The binder covers a largely hydrophobic, mostly helical surface, edged with charged side chains, on a Pirellulaceae protein annotated as "Signal peptide prediction".

The target sequence, possibly one domain of that protein: MRWLRYLWAAPNTLIGITIGLLLGGRVEWVSGVAEIHGRWIARGLRSMPVPAAAMTLGHVVLGCTIGDLERTRRHERVHVRQYERWGPFFLPAYLGASLVLRLMGRDAYRGNPFEIEAYAVDDPSAVTYPRRGV

The starting design, a helical minibinder of 80 residues: SLQEFLSERMEEGQEAFDQAIENNGYDPDDPEVRERKQALKMAMFFAYVSAAAAVDDPEERKELLEDAEESLREFLEENQ

A model of the two together, with the target as the first chain:
Amino acid sequence: MRWLRYLWAAPNTLIGITIGLLLGGRVEWVSGVAEIHGRWIARGLRSMPVPAAAMTLGHVVLGCTIGDLERTRRHERVHVRQYERWGPFFLPAYLGASLVLRLMGRDAYRGNPFEIEAYAVDDPSAVTYPRRGV
Amino acid sequence: SLQEFLSERMEEGQEAFDQAIENNGYDPDDPEVRERKQALKMAMFFAYVSAAAAVDDPEERKELLEDAEESLREFLEENQ
Repeated sequence: MRWLRYLWAAPNTLIGITIGLLLGGRVEWVSGVAEIHGRWIARGLRSMPVPAAAMTLGHVVLGCTIGDLERTRRHERVHVRQYERWGPFFLPAYLGASLVLRLMGRDAYRGNPFEIEAYAVDDPSAVTYPRRGV
Repeated sequence: SLQEFLSERMEEGQEAFDQAIENNGYDPDDPEVRERKQALKMAMFFAYVSAAAAVDDPEERKELLEDAEESLREFLEENQ
């Protein structure tokens, strides 16, 4: 059963491994996930349109620092499960939902249902976004 | 088939969203919760369209596109 989850998410995992290694990241295997951090990874994540402390690709989590990987571990593990569920079609689904929310005049990131799911398990204080409960 | 496998995974994804809402004490009948669930319908639409573009079998592609159309229809009916 676990191997099917890895197989289904494998295209995304391979992308994450390739990026992490090409950017010279250090790899640590943590609870079935390859956590990778490094200076070039940090530069890439901080340069994104929505700057991030960490990013999940299949069973790979790219983080700016080892501390960022530790702080975001619970949040990013929800994304790992989403990749295990939706497989290679998770990125089109995620980006499509964000695009539709943006076209509807909503917050494309914090209103994205995949991010709501991740924040819901992360920290009770993290669930106080202005749109939650309204 | 890919269509059957993907459809089952998407049901699991909808259940995961519903469970997250319930675990945080949100009302599933709240209009804002329903709106976010509608955005999930568009996520399903894009997943099905992407799957249809990836397969070579015309019958499987047709089934995936029918699922995509139903997801879009559900989204549009909820936003009227």

All structures and binding outcomes here come from computation, and none from measurement. Each mutant is compared with the parent sequence, meaning the best design so far.

What does F46H do in the binder's second helix, where Phe46 lies against the target's Gly96? The mutant ranks far worse, and no reliable binding pose emerges. Glycine leaves room on the target helix, which a phenyl ring probably covers better than the smaller, more polar histidine.

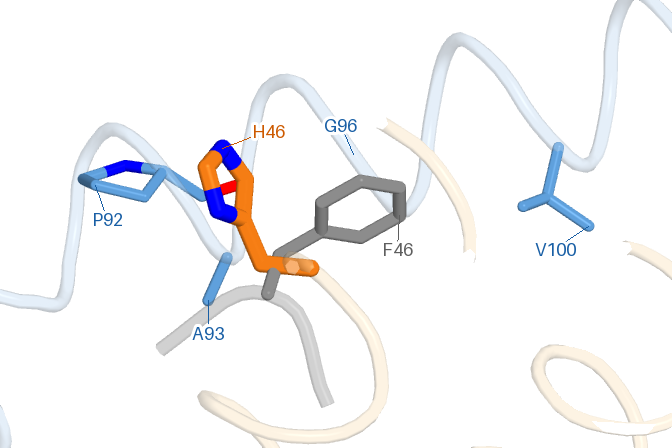
F46H is shown near Pro92, Ala93, Gly96 and Val100, with the old side chain gray, the new one orange and these target residues blue. These views use one predicted model apiece and draw its polar contacts as dashes; only those that persist from model to model count as bonds in the text.

How does A16I fare in the first helix, where Ala16 only grazes the target's Arg85 and Glu117? It is predicted to be severely damaging. The binder's placement becomes uncertain, perhaps because a branched hydrocarbon fits poorly beside these charged residues.

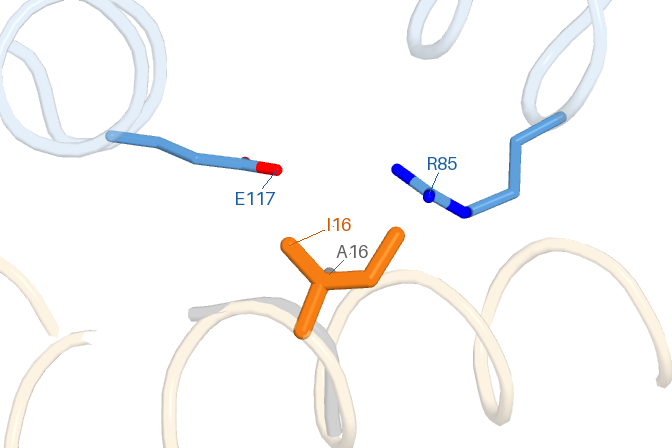
A16I is overlaid on the parent pose beside target Arg85 and Glu117.

Binder Met10, also in the first helix, rests on the target's Trp86, so what follows from M10Q? This mutant ranks far worse and yields no dependable complex. Glutamine is similar in length, but its polar amide is probably a poorer partner for the indole ring.

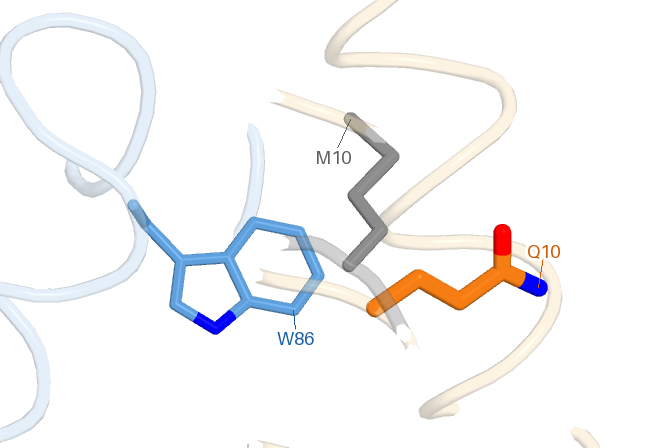
M10Q is overlaid on the parent pose beside target Trp86.

What about S50I, at a second-helix serine that touches the target's Phe89 and Pro92? The prediction is a very damaging change, with no clear docking. Although those neighbors are nonpolar, isoleucine may be too bulky for the space.

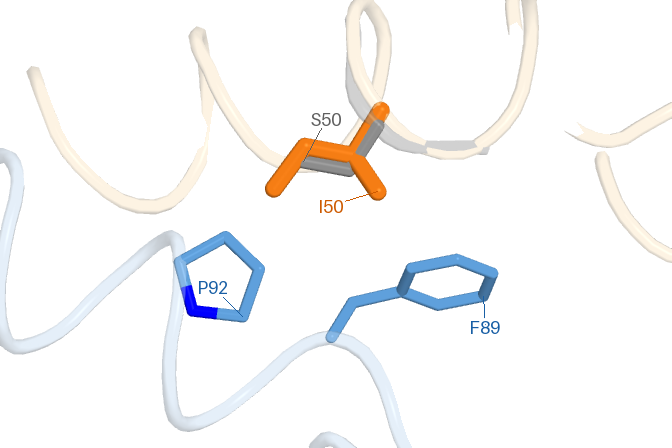
S50I is placed in the parent pose near target Phe89 and Pro92.

The binder's third helix meets the target's Val100 through Phe75. How does F75V compare? It ranks far worse, leaving the interface unresolved. Valine keeps the hydrophobic character but probably lacks the reach.

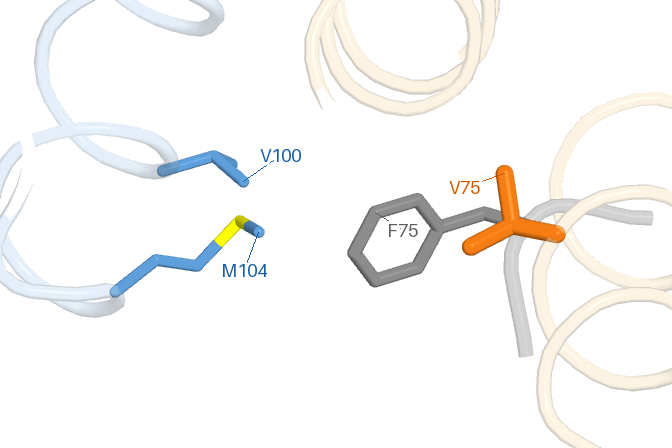
F75V appears with target Val100 and Met104.

What happens with A43F, where the second helix's Ala43 sits against the target's Ala93 and Phe114? The change is predicted to be highly damaging. No trustworthy pose remains, which suggests that the helices approach too closely to admit a ring.

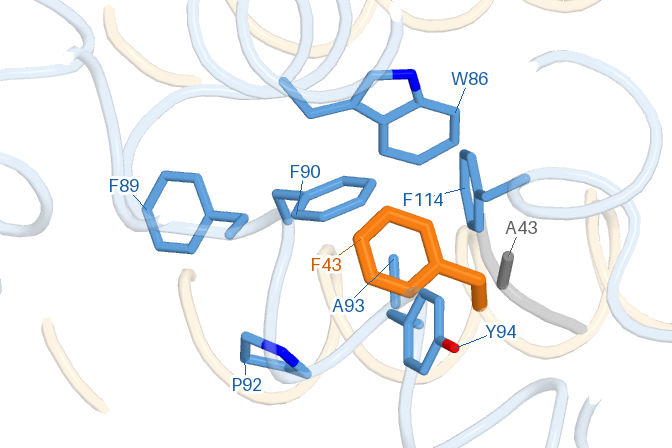
A43F is overlaid on the parent pose among target residues including Trp86, Ala93 and Phe114.

In the loop after the binder's first helix, Tyr26 hydrogen-bonds to the backbone of the target's Val127. What is the effect of Y26F? The mutant ranks far worse and cannot be placed with confidence. Removing the hydroxyl plausibly costs that bond while adding no packing in return.

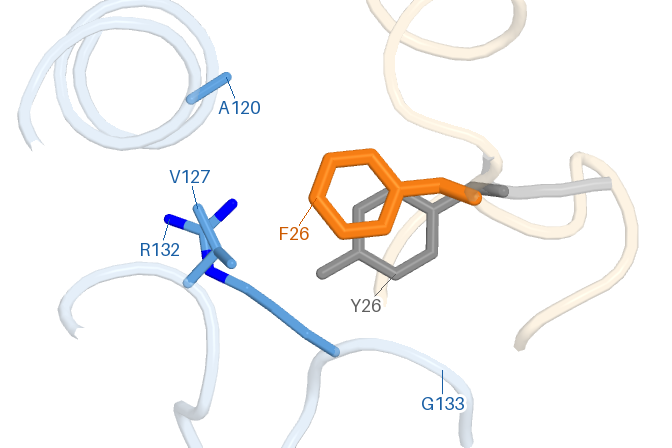
Y26F is placed in the parent pose near target Ala120, Val127 and Arg132.

How does A43I do, replacing the alanine that meets the target's Ala93 and Phe114 with an aliphatic side chain? It ranks far worse, again without a settled pose. Since phenylalanine and isoleucine both fare badly, size is the likely problem.

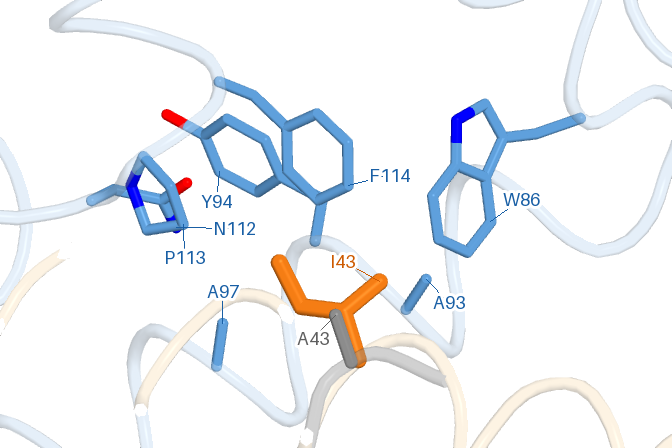
A43I is overlaid on the parent pose near target Trp86, Ala93, Pro113 and Phe114.

One helical turn along, binder Ala47 contacts the target's Trp86. What comes of A47M? It is predicted to be strongly damaging, and no convincing complex forms. Even a flexible side chain may push the helix away when it outgrows alanine's space.

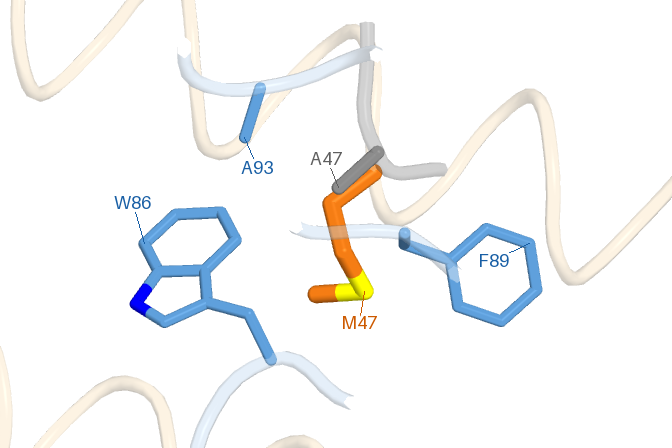
A47M appears with target Trp86, Phe89 and Ala93.

Where does S50Y stand, exchanging the serine beside the target's Phe89 and Pro92 for another hydroxyl-bearing residue? It ranks far worse than the parent sequence, and its binding geometry is uncertain. Together with S50I, this suggests a need for a small residue.

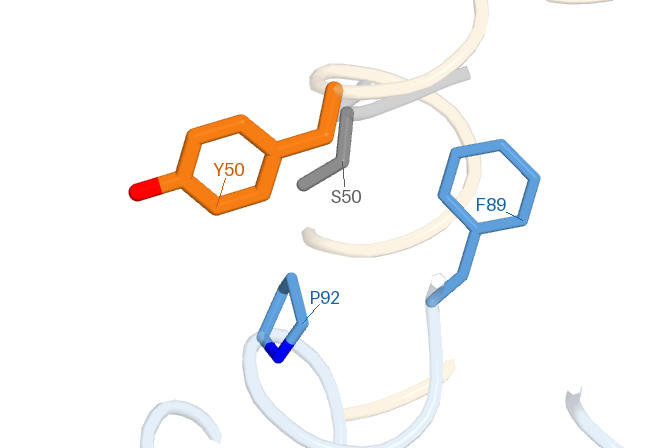
S50Y is overlaid on the parent pose beside target Phe89 and Pro92.

What if F46Y adds a hydroxyl to the binder ring covering the target's Gly96? The predicted effect is severely damaging, with no well-defined pose. Both histidine and tyrosine bring polar atoms to this nonpolar patch, where burying them is probably costly.

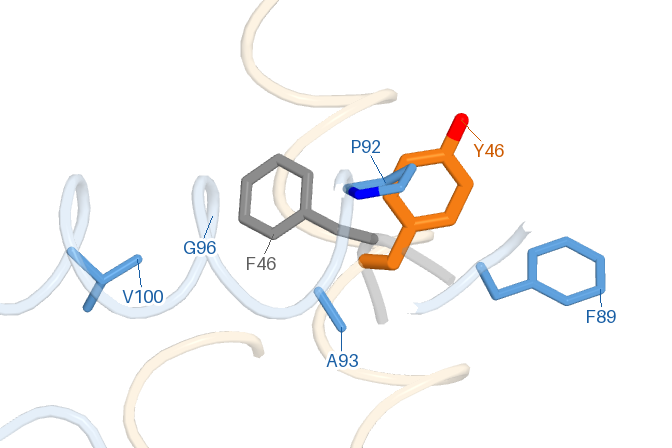
F46Y appears with target Phe89, Pro92, Ala93, Gly96 and Val100.

Early in the first helix, binder Phe5 leans on the target's Trp8. How does F5W turn out? This mutant ranks far worse. There are no reliable contacts to explain why, though the larger indole may fit awkwardly. The starting design is still the parent sequence.

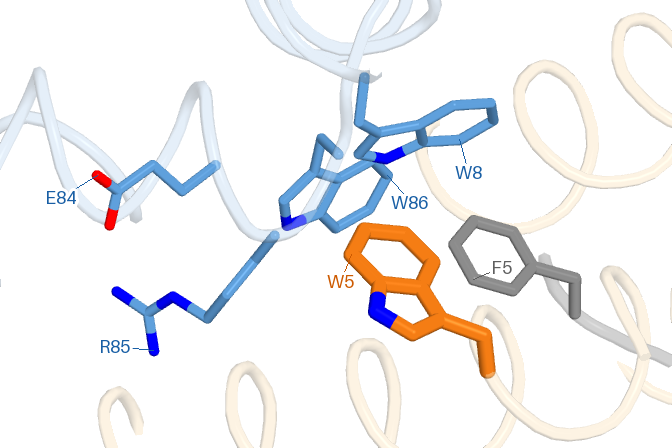
F5W appears with target Trp8, Glu84, Arg85 and Trp86.

What does D30Y do in the binder's loop, where Asp30 has no consistent contact with the target? It is predicted to be highly advantageous, and the mutant becomes the parent sequence. Tyr30 settles against Tyr129 and Pro130 in the target's C-terminal tail. Binder Ile21 also gains contact with target Tyr129, while hydrogen bonds involving backbone atoms link binder Asn24 and Gly25 to target Arg131 and Arg132, respectively. The ring probably gives the tail a surface to rest on, helping it line up along the binder.

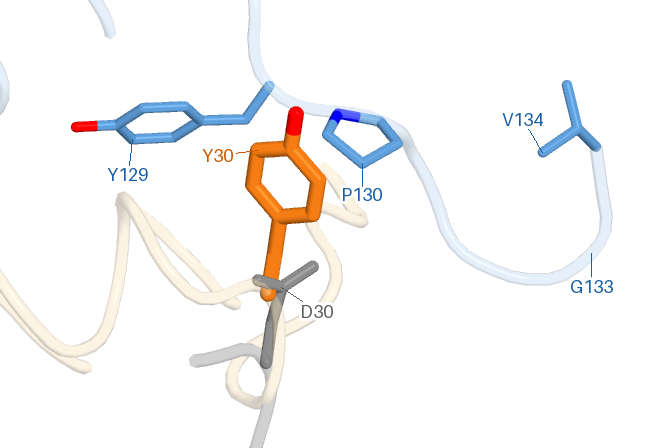
D30Y appears with target Tyr129, Pro130, Gly133 and Val134.

Binder Tyr26 now hydrogen-bonds to the backbone of the target's Pro124 and touches its Val127, Tyr129 and Arg131. How does Y26W compare? It ranks better and is carried forward with D30Y. Trp26 lacks that hydrogen bond but nestles among target Ala120, Pro124, Val127 and Tyr129. Its broader ring may repay the lost bond through packing, as phenylalanine apparently does not, although Y26F was tested without D30Y.

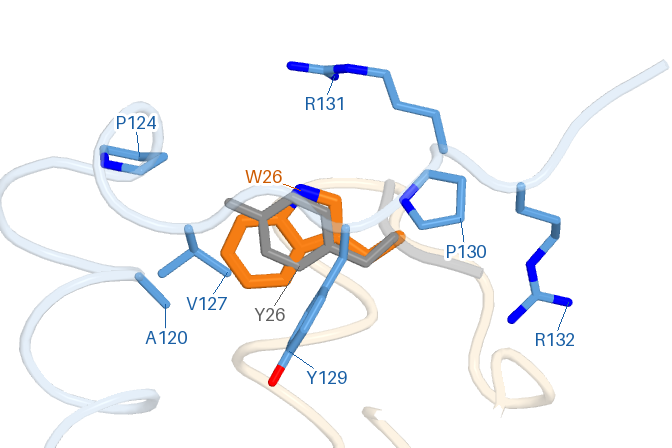
Y26W appears with target residues including Ala120, Pro124, Val127 and Tyr129.

What results from F17Y, where the first helix's Phe17 presses on the target's Pro113 and Ile116? The mutant ranks worse, so the change is dropped. Tyr17 touches the same residues, so the contacts do not explain the loss, though a hydroxyl may be unwelcome among these nonpolar neighbors.

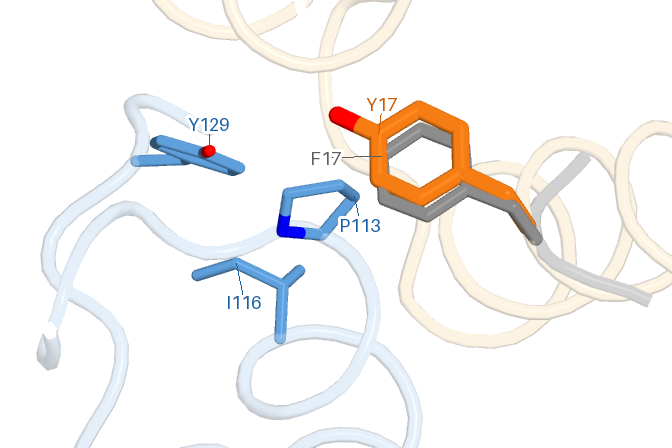
F17Y appears with target Pro113, Ile116 and Tyr129.

In the second helix, binder Arg36 contacts the target's Leu101 and Gly111 and hydrogen-bonds to that glycine's backbone. What does R36H bring? The change is predicted to be advantageous and is kept. His36 lies against target Gly111, Ile116 and Tyr129, forming a hydrogen bond with the tyrosine. Elsewhere, binder Phe75 gains target Met104, while binder Ala20, Tyr30 and Ala39 lose their contacts with target Glu117, Tyr129 and Pro113, respectively. The compact imidazole may hold the tail's tyrosine well enough to outweigh those losses.

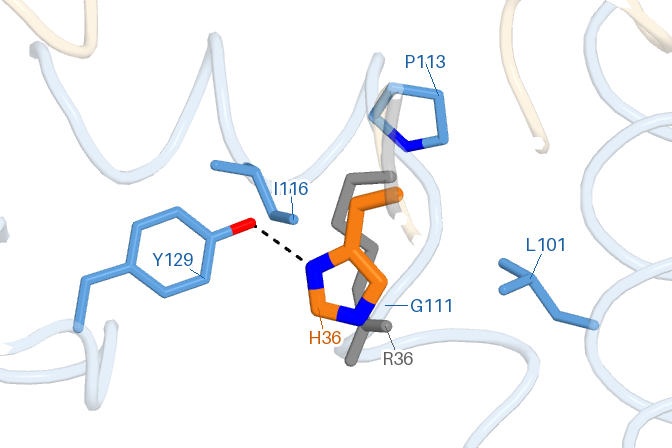
R36H appears with target Leu101, Gly111, Pro113, Ile116 and Tyr129.

The best design overall combines D30Y, Y26W and R36H. It ranks far better than the start, and its interface is predicted with confidence.

Its sequence: SLQEFLSERMEEGQEAFDQAIENNGWDPDYPEVREHKQALKMAMFFAYVSAAAAVDDPEERKELLEDAEESLREFLEENQ

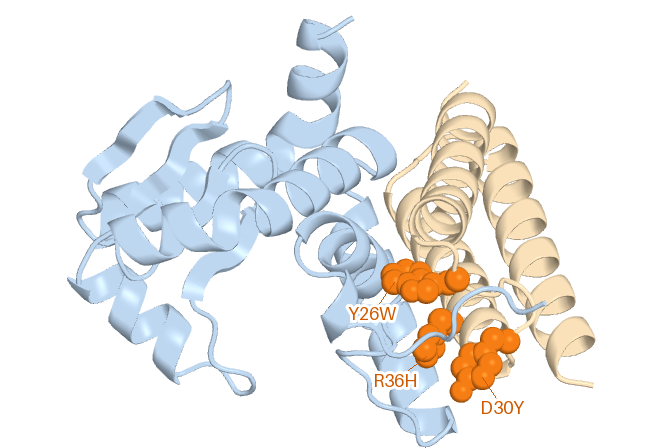
The whole final complex shows the target in pale blue and the binder in pale orange, with the side chains from Y26W, D30Y and R36H as orange spheres.

Against the target's helices, the predictions favor hydrophobic binder side chains of closely matched size: Phe5 on Trp8, Met10 on Trp86, Phe17 on Pro113 and Ile116, Phe46 over Gly96, and Phe75 reaching Val100 and Met104. They also favor small residues at binder positions 16, 43, 47 and 50.

At the target's tail, they favor rings in and near the binder's loop: Trp26 for broad packing, Tyr30 against target Pro130, and His36 hydrogen-bonded to target Tyr129. Backbone hydrogen bonds from binder Gly25 and Asp27 to target Arg132 and Pro130 accompany this arrangement. The binder changes to avoid, on these predictions, are extra bulk at the small positions or at Phe5, added polarity at Met10, Phe17 or Phe46, a shorter side chain in place of Phe75, and phenylalanine at position 26.